Side-chain swaps in a nanobody modeled against DndE

The target was the DNA sulfur modification protein DndE from Eubacteriales.

Target sequence: MGFRLKTSKKTKEIFEEIGKSSNLKPFALSKIAVSLSLKDKTSIDDYENNDIDGLELQRSTVTGEFDAIFKALIEVNLNRNIDDDEYYPHYMKLHMDRGAELLLNRYKYSGGNLEKFLRNALNKGDANL

Starting nanobody, numbered sequentially along the chain: QVQLVESGGGLVQPGGSLRLSCAASGFIISEKAVTWVRQAPGKGPEWIATIYPGNLKDYDDSTKGRFTISRDNAKNTLYLQMTSLKPEDTALYYCAKLKEGAKLSSNLDKYYRGPGTQVTVSS

The two are predicted to dock like this:
Amino acid sequence: MGFRLKTSKKTKEIFEEIGKSSNLKPFALSKIAVSLSLKDKTSIDDYENNDIDGLELQRSTVTGEFDAIFKALIEVNLNRNIDDDEYYPHYMKLHMDRGAELLLNRYKYSGGNLEKFLRNALNKGDANL
Amino acid sequence: QVQLVESGGGLVQPGGSLRLSCAASGFIISEKAVTWVRQAPGKGPEWIATIYPGNLKDYDDSTKGRFTISRDNAKNTLYLQMTSLKPEDTALYYCAKLKEGAKLSSNLDKYYRGPGTQVTVSS
Repeated sequence: MGFRLKTSKKTKEIFEEIGKSSNLKPFALSKIAVSLSLKDKTSIDDYENNDIDGLELQRSTVTGEFDAIFKALIEVNLNRNIDDDEYYPHYMKLHMDRGAELLLNRYKYSGGNLEKFLRNALNKGDANL
Repeated sequence: QVQLVESGGGLVQPGGSLRLSCAASGFIISEKAVTWVRQAPGKGPEWIATIYPGNLKDYDDSTKGRFTISRDNAKNTLYLQMTSLKPEDTALYYCAKLKEGAKLSSNLDKYYRGPGTQVTVSS
């Protein structure tokens, strides 16, 4: 159906790289990526990424039981209500692609060590939030 | 109050081209996701393409590379440019917009839609 989330090719490559060095599956990485993007202070409306040649992801697998929470967080981030097809796939895709770039940067900062990456993300979030 | 009116359908030979129009009123077309759907006789509705705010465009695999979705914000109008038409493209084509507050669904009752415009591809 035409409401599938399709990531950028870069996002696919990032998730494959980090997934190979960890036991994290693409759907777990997608949630982490979206969460990082939502914490970014730059407006998602300033982010452009029209590449859809990456992963194709089902809504039930990406959001699971957190679907309503992710929609609410995206609406709060935008400071407006959005239609459901703007939420998924559109804004979820943009947050996932931007978040994947942020995730890659955090992964590189940790030297490719997932445990160190998670520790740095938790400590940095606590200090800077 | 939302209204969608399709036009530009007709009879065309295989390999031909056609541009469909969808005049929108009651909302600003550049601010919403808007979709082309088609339905052949005796078959269920088939999603064709959606254009999103910021001009992200997504196409069904069967028409990718042959159909192009676009909009003219000054005219508040959605377009579907179709090329390399095949007999299997014969259908009633409509534009659709998800109703405010509705959850994303394949159920057309969740959408505002027009009466459609008939496209017939035949020798």

All structures and binding outcomes described here were predicted by computation, and none was measured.

The first trial combined L104M and K110G in the binder's CDR3 and left predicted binding about the same. Like the leucine before it, Met104 lay against target Phe3, Asp84 and Asp85 and made a backbone hydrogen bond to Asp84, so either nonpolar side chain seemed to fit. Position 110 had no lasting contact as lysine or glycine. Binder Asp58 and Leu108 picked up contacts with target Ile52 and Met1, respectively, but the starting design remained the running best.

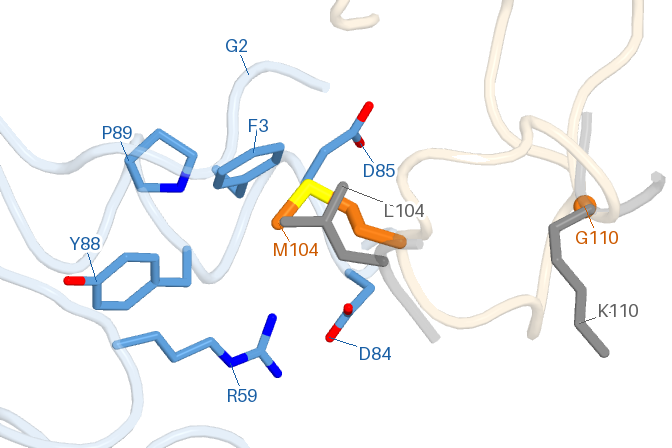
L104M and K110G are shown with target residues including Phe3, Asp84 and Asp85, with old side chains in gray, new ones in orange and target residues in blue. Each close-up shows one of several predicted models, with close polar atoms joined by dashes; the text goes by what most predictions agree on, which may be fewer bonds.

In the second trial, the CDR3 swap Y111V was predicted to weaken binding. Binder Tyr111 had only grazed target Phe3, yet the valine variant could not be placed reliably on the target and was dropped. So slight a contact did not explain the loss.

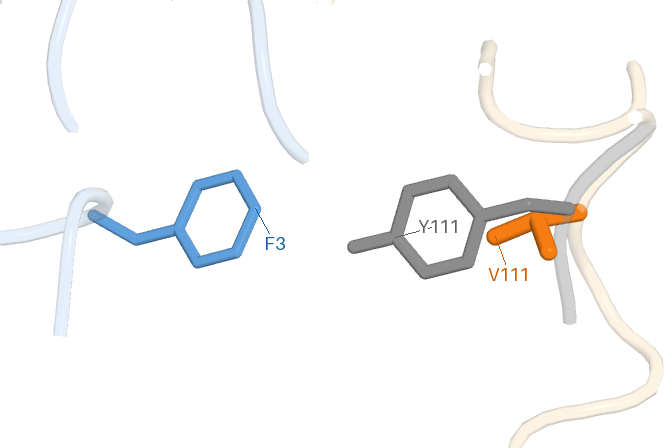
Y111V is laid onto the earlier design's pose beside target Phe3.

Pairing K32H in CDR1 with L104Y was predicted to weaken binding greatly in the third trial. Binder Lys32 had formed a salt bridge with target Asp83, and Leu104 had rested on Phe3, Asp84 and Asp85. A mostly neutral histidine would be a poor substitute in that bridge, but the variant had no dependable pose and the two effects could not be separated. Neither swap was kept.

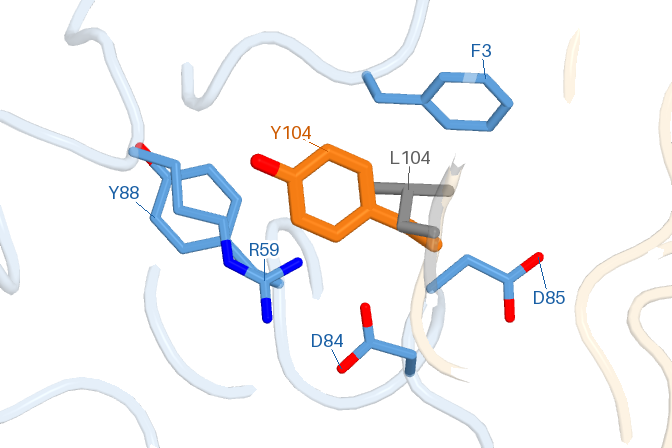
L104Y is laid onto the earlier design's pose near target Phe3, Asp84 and Asp85.

The fourth trial, D58E in CDR2, made no appreciable difference to predicted binding. Binder Asp58 had lain against target Lys6 in a salt bridge, whereas the longer glutamate only brushed Arg4 and Pro89. A new bridge between binder Lys103 and target Asp67 may have compensated, or the original one may have been worth little. The starting design stayed in place.

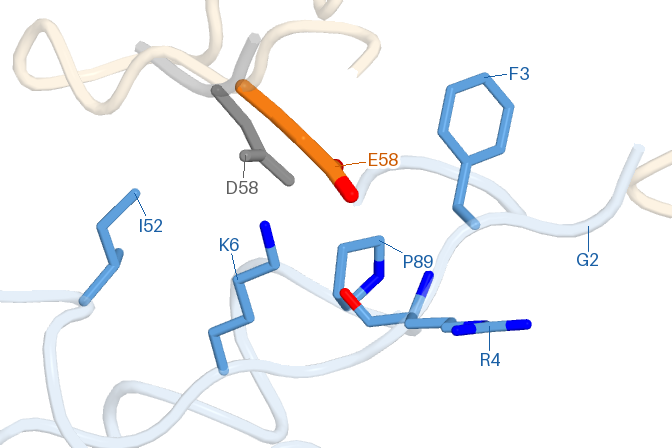
D58E is shown with target Arg4, Lys6, Ile52 and Pro89.

L56M, also in CDR2, was predicted to strengthen binding in the fifth trial. Leucine had touched target Asn50, Ile52 and Lys93; methionine kept the last two and reached His90 in place of Asn50, while binder Asp58 gained contact with Ile52. The flexible, unbranched chain may have followed this surface more closely. The variant became the running best.

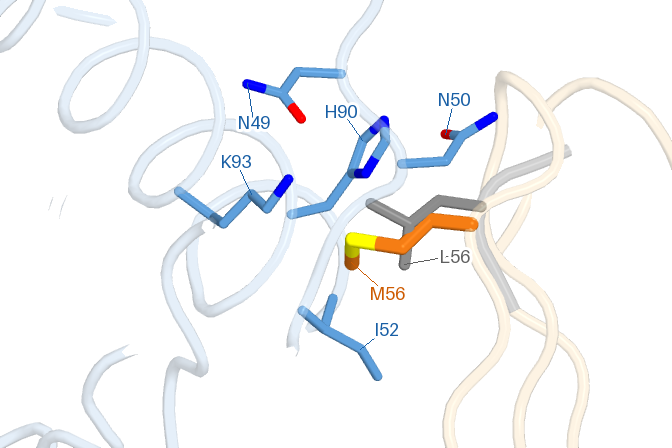
L56M is shown among target Asn50, Ile52, His90 and Lys93.

The sixth trial added P53A in the same loop and was predicted to strengthen binding further. Binder Pro53 had leaned on target His90 and made a backbone hydrogen bond to it. Alanine kept that bond and added one to target Glu86. Glu86 also gained a backbone hydrogen bond from binder Ala33 and contacts with Ala33 and Tyr52, while losing a salt bridge to binder Lys32. Unlike proline, alanine has a backbone amide hydrogen to donate, which probably helped seat Glu86 between CDR1 and CDR2. The swap was carried forward.

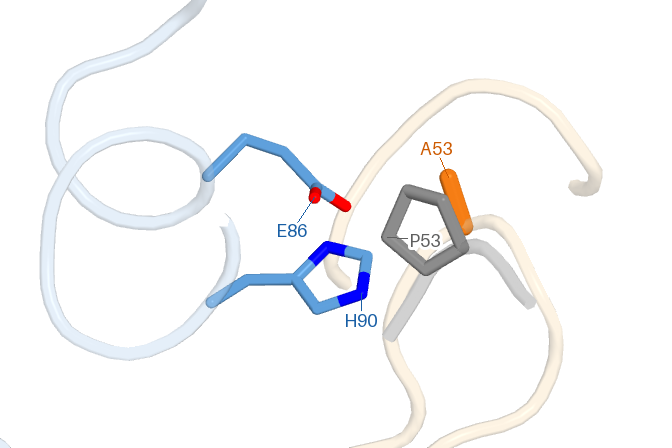
P53A is shown next to target Glu86 and His90.

In the seventh trial, Y52K in CDR2 was predicted to weaken binding sharply. Binder Tyr52 had covered target Glu86, Pro89 and His90, and with lysine no reliable complex emerged. A slender, charged chain probably could not replace the broad face of the ring, even with an acid nearby. Tyrosine was retained.

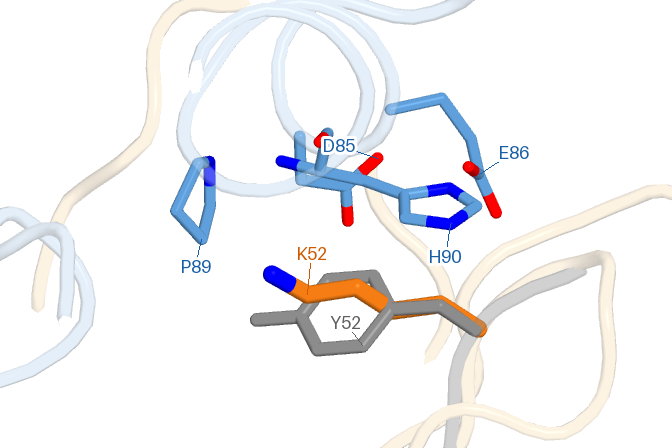
Y52K is laid onto the earlier design's pose with target Asp85, Glu86, Pro89 and His90.

Two CDR2 swaps, G54K and D58Q, were together predicted to strengthen binding in the eighth trial. Binder Gly54 had scarcely reached target Asn50. Lys54 formed a salt bridge with target Glu48, hydrogen-bonded to the backbone of Asp45, used its own backbone to bond with Asn50, and lay along His90 and Leu94. Binder Gln58 gave up the bridge to target Lys6 and the packing against Lys6 and Ile52 for a hydrogen bond to the Arg4 backbone. Lysine's long hydrocarbon stem and positive tip appeared well matched to its site, although neither swap was tested alone. Both entered the running best.

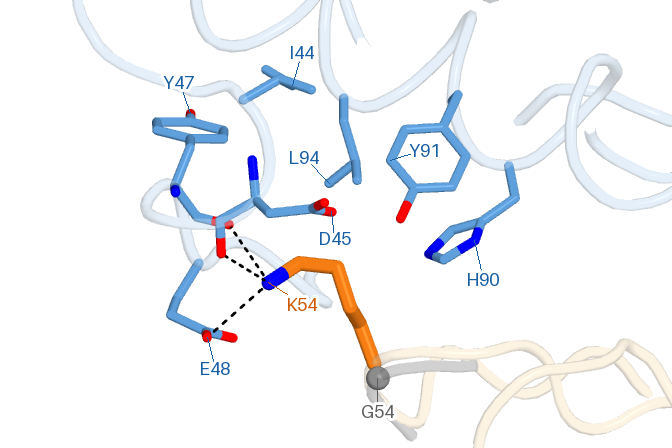
G54K is shown with target Asp45, Glu48, His90 and Leu94.

The ninth trial restored proline with A53P, which was predicted to weaken binding by a large margin. Proline touched target His90 but could not donate alanine's backbone hydrogen bond to Glu86. Binder Ala33 and Tyr52 also lost their hold on Glu86, which paired with binder Lys32 again. This reversal of the sixth trial suggested that the backbone bonds and surrounding packing were worth more than that salt bridge. Ala53 stayed.

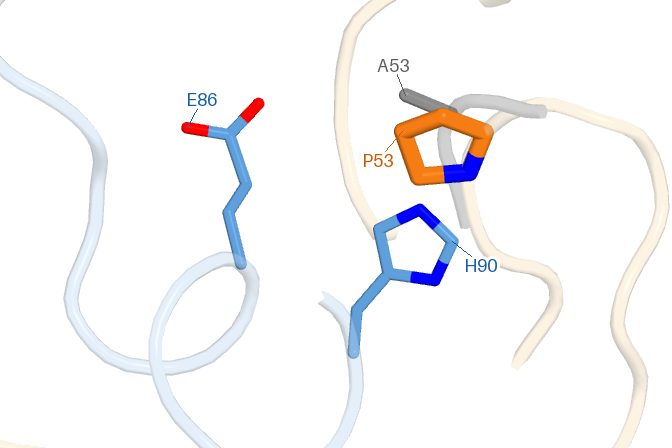
A53P is shown beside target Glu86 and His90.

Reversing a charge with K54E in the tenth trial was predicted to weaken binding greatly. The lysine's network, including its bridge to target Glu48, gave way to a hydrogen bond with His90, and the new carboxylate sat close to target Asp45. Binder Met56 also lost contact with target Ile52. Repulsion within this acidic patch was a likely cause, and Lys54 was kept.

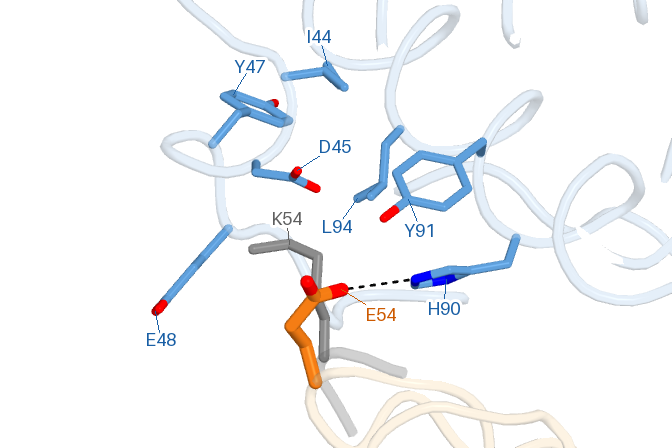
K54E is shown with target Asp45, Glu48 and His90.

Predicted binding was essentially unchanged by M56L in the eleventh trial. Leucine shared methionine's contacts with target His90 and Lys93 and touched Asn50 instead of Ile52. Leucine had not reached His90 in the starting design, so the intervening CDR2 swaps may have narrowed methionine's earlier advantage. The running best retained Met56.

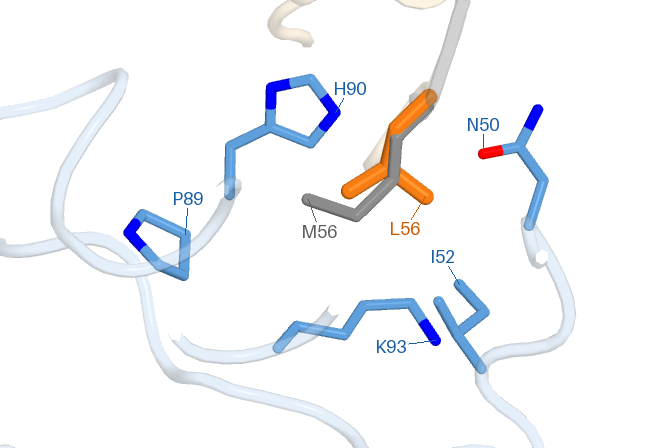
M56L is shown among target Asn50, Ile52, His90 and Lys93.

The twelfth trial joined Y52L to L104R and was predicted to weaken binding severely. Binder Leu52 kept target Glu86 and His90 but lost the ring's contacts with Asp85 and Pro89. Arg104 still held target Asp84 and Asp85 and added hydrogen bonds to the backbones of Met1, Phe3 and Tyr88, but brought its positive charge near target Arg59. Binder Lys54 meanwhile lost its links to Glu48, Asn50 and Leu94. Reduced packing, repulsion or the disturbed lysine could each have outweighed the new bonds, and the pair was discarded.

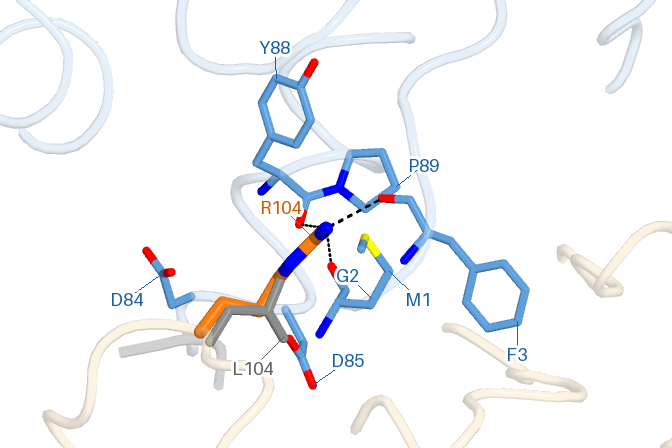
L104R is shown with target Met1, Phe3, Asp84, Asp85 and Tyr88.

With Y111L, the thirteenth trial, predicted binding held about level. The binder lost its glancing contact with target Phe3, and leucine made no stable replacement. The ring therefore seemed dispensable. Valine's earlier result might have reflected its branching close to the backbone or the different parent design, but the contacts did not settle this. The swap was not adopted.

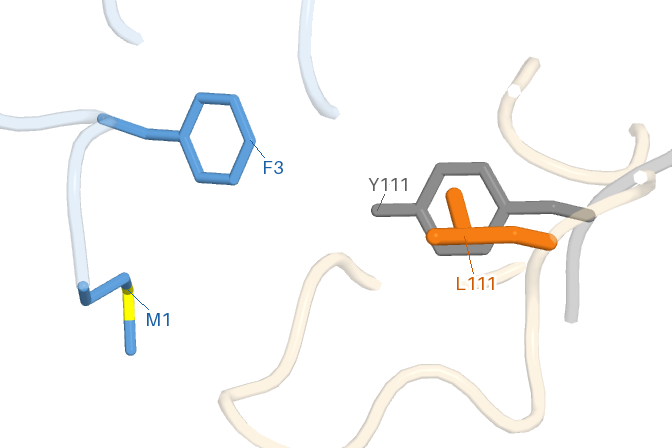
Y111L is shown near target Met1 and Phe3.

In the fourteenth trial, K32Y with Y52E was predicted to weaken binding greatly. Binder Lys32 had by then only skimmed target Asp83 and Glu86, whereas Tyr52 had spread across Asp85, Glu86, Pro89 and His90. The variant found no trustworthy pose and was set aside. Replacing the ring with an acid beside two target acids was a plausible cause, though a cost from the bulky Tyr32 could not be excluded.

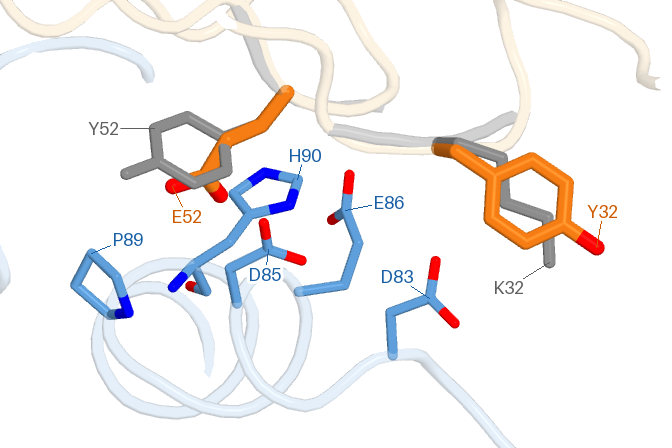
Y52E and K32Y are laid onto the earlier design's pose with target Asp83, Asp85, Glu86, Pro89 and His90.

Y52F and L104Y, in the fifteenth trial, had little net effect on predicted binding. Binder Phe52 reproduced the tyrosine's contacts, suggesting that the ring mattered more than its hydroxyl. Tyr104 kept the backbone bond to target Asp84, lay against Gly2, Asp84, Asp85 and Pro89, and hydrogen-bonded to the backbone of Phe3 instead of packing against that residue. Its tolerance here cast suspicion on K32H in the third trial, although the surrounding sequence differed. The running best was unchanged.

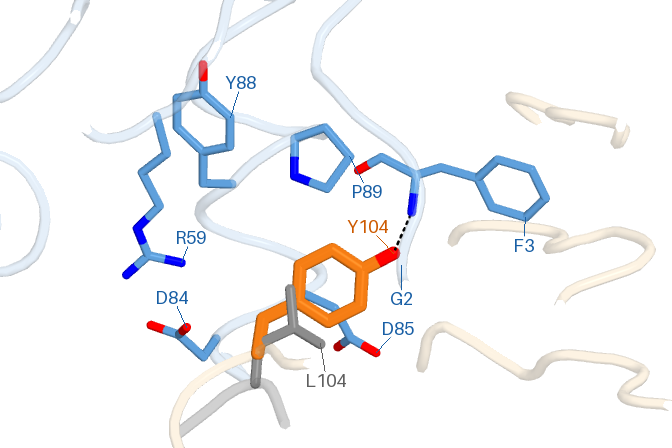
L104Y is shown with target Gly2, Phe3, Asp84, Asp85 and Pro89.

The sixteenth trial, L98E in CDR3, was predicted to weaken binding sharply. Binder Leu98 had rested against target Asp84 and Asp85. With glutamate the nanobody took a different pose, in which Glu98 formed a salt bridge with target Lys108. The two aspartates probably repelled the added negative charge and disfavored the original arrangement. Leucine was retained.

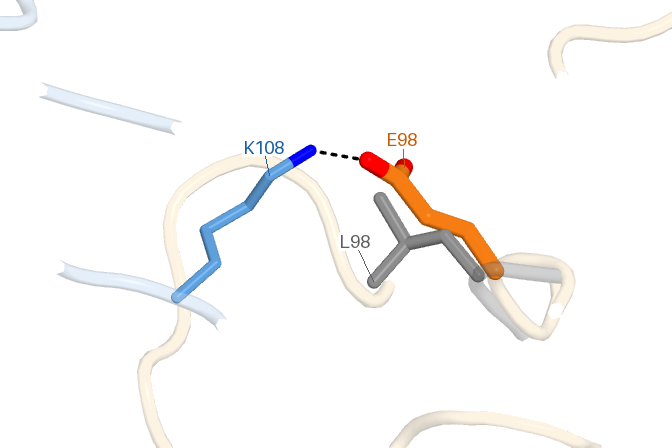
L98E is shown with target Lys108, with the old binder laid onto the new pose.

In the seventeenth trial, the CDR3 swaps L108V and Y111M were predicted to weaken binding by a wide margin. Binder Leu108 had made no persistent contact, Tyr111 had only grazed target Phe3, and neither replacement engaged the target steadily. Binder Lys54 lost its backbone bond to target Asn50, but these small changes did not account for so large an effect. An altered loop shape was possible. Neither swap was kept.

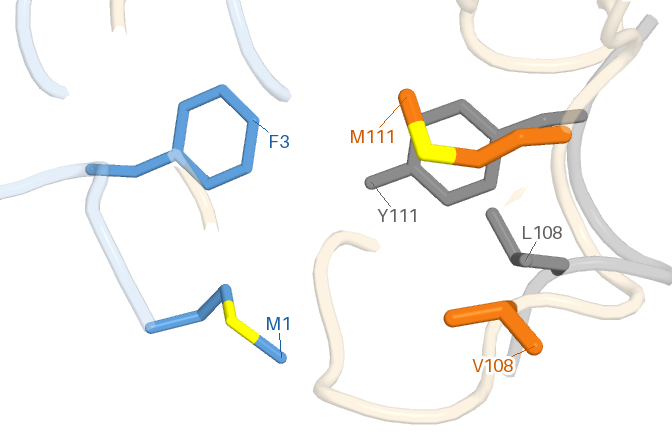
Y111M and L108V are shown near target Met1 and Phe3.

The best design overall came from the eighth trial and carried P53A, G54K, L56M and D58Q. Its interface was modeled with confidence, and it was predicted to bind far more strongly than the starting nanobody.

Final sequence: QVQLVESGGGLVQPGGSLRLSCAASGFIISEKAVTWVRQAPGKGPEWIATIYAKNMKQYDDSTKGRFTISRDNAKNTLYLQMTSLKPEDTALYYCAKLKEGAKLSSNLDKYYRGPGTQVTVSS

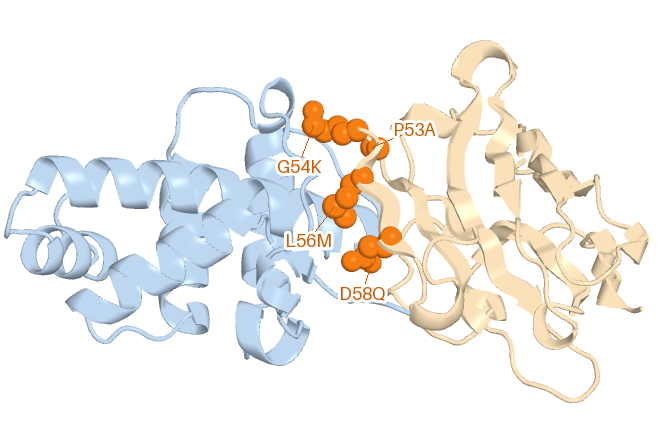
The final complex is shown with the target in pale blue, the binder in pale orange and the side chains that differ from the start as orange spheres.

Taken together, the predictions favored a binder that held DndE largely through CDR2. They favored an aromatic ring, tyrosine or phenylalanine, at binder position 52 over target Asp85, Glu86, Pro89 and His90; alanine at 53, whose free backbone amide joined that of Ala33 in holding Glu86; and lysine at 54, facing Asp45 and Glu48. Position 56 suited methionine, with leucine comparable in the final loop, and position 58 did not need its salt bridge to target Lys6. In CDR3, the favored design set Leu98 and Leu104 against target Asp84 and Asp85, and other large uncharged residues, methionine and tyrosine, were tolerated at 104 in some combinations. Binder Lys97 paired with target Asp83, and Trp47 and Ser106 touched Met1, but these were never varied.

The predictions disfavored proline at binder position 53 and acids at 54 or 98. Every variant without a ring at 52 also fared poorly, and arginine at 104, near target Arg59, remained suspect although it was never tested alone. Positions 108 and 111 called for caution, since some swaps there were predicted to weaken binding despite little direct contact with the target.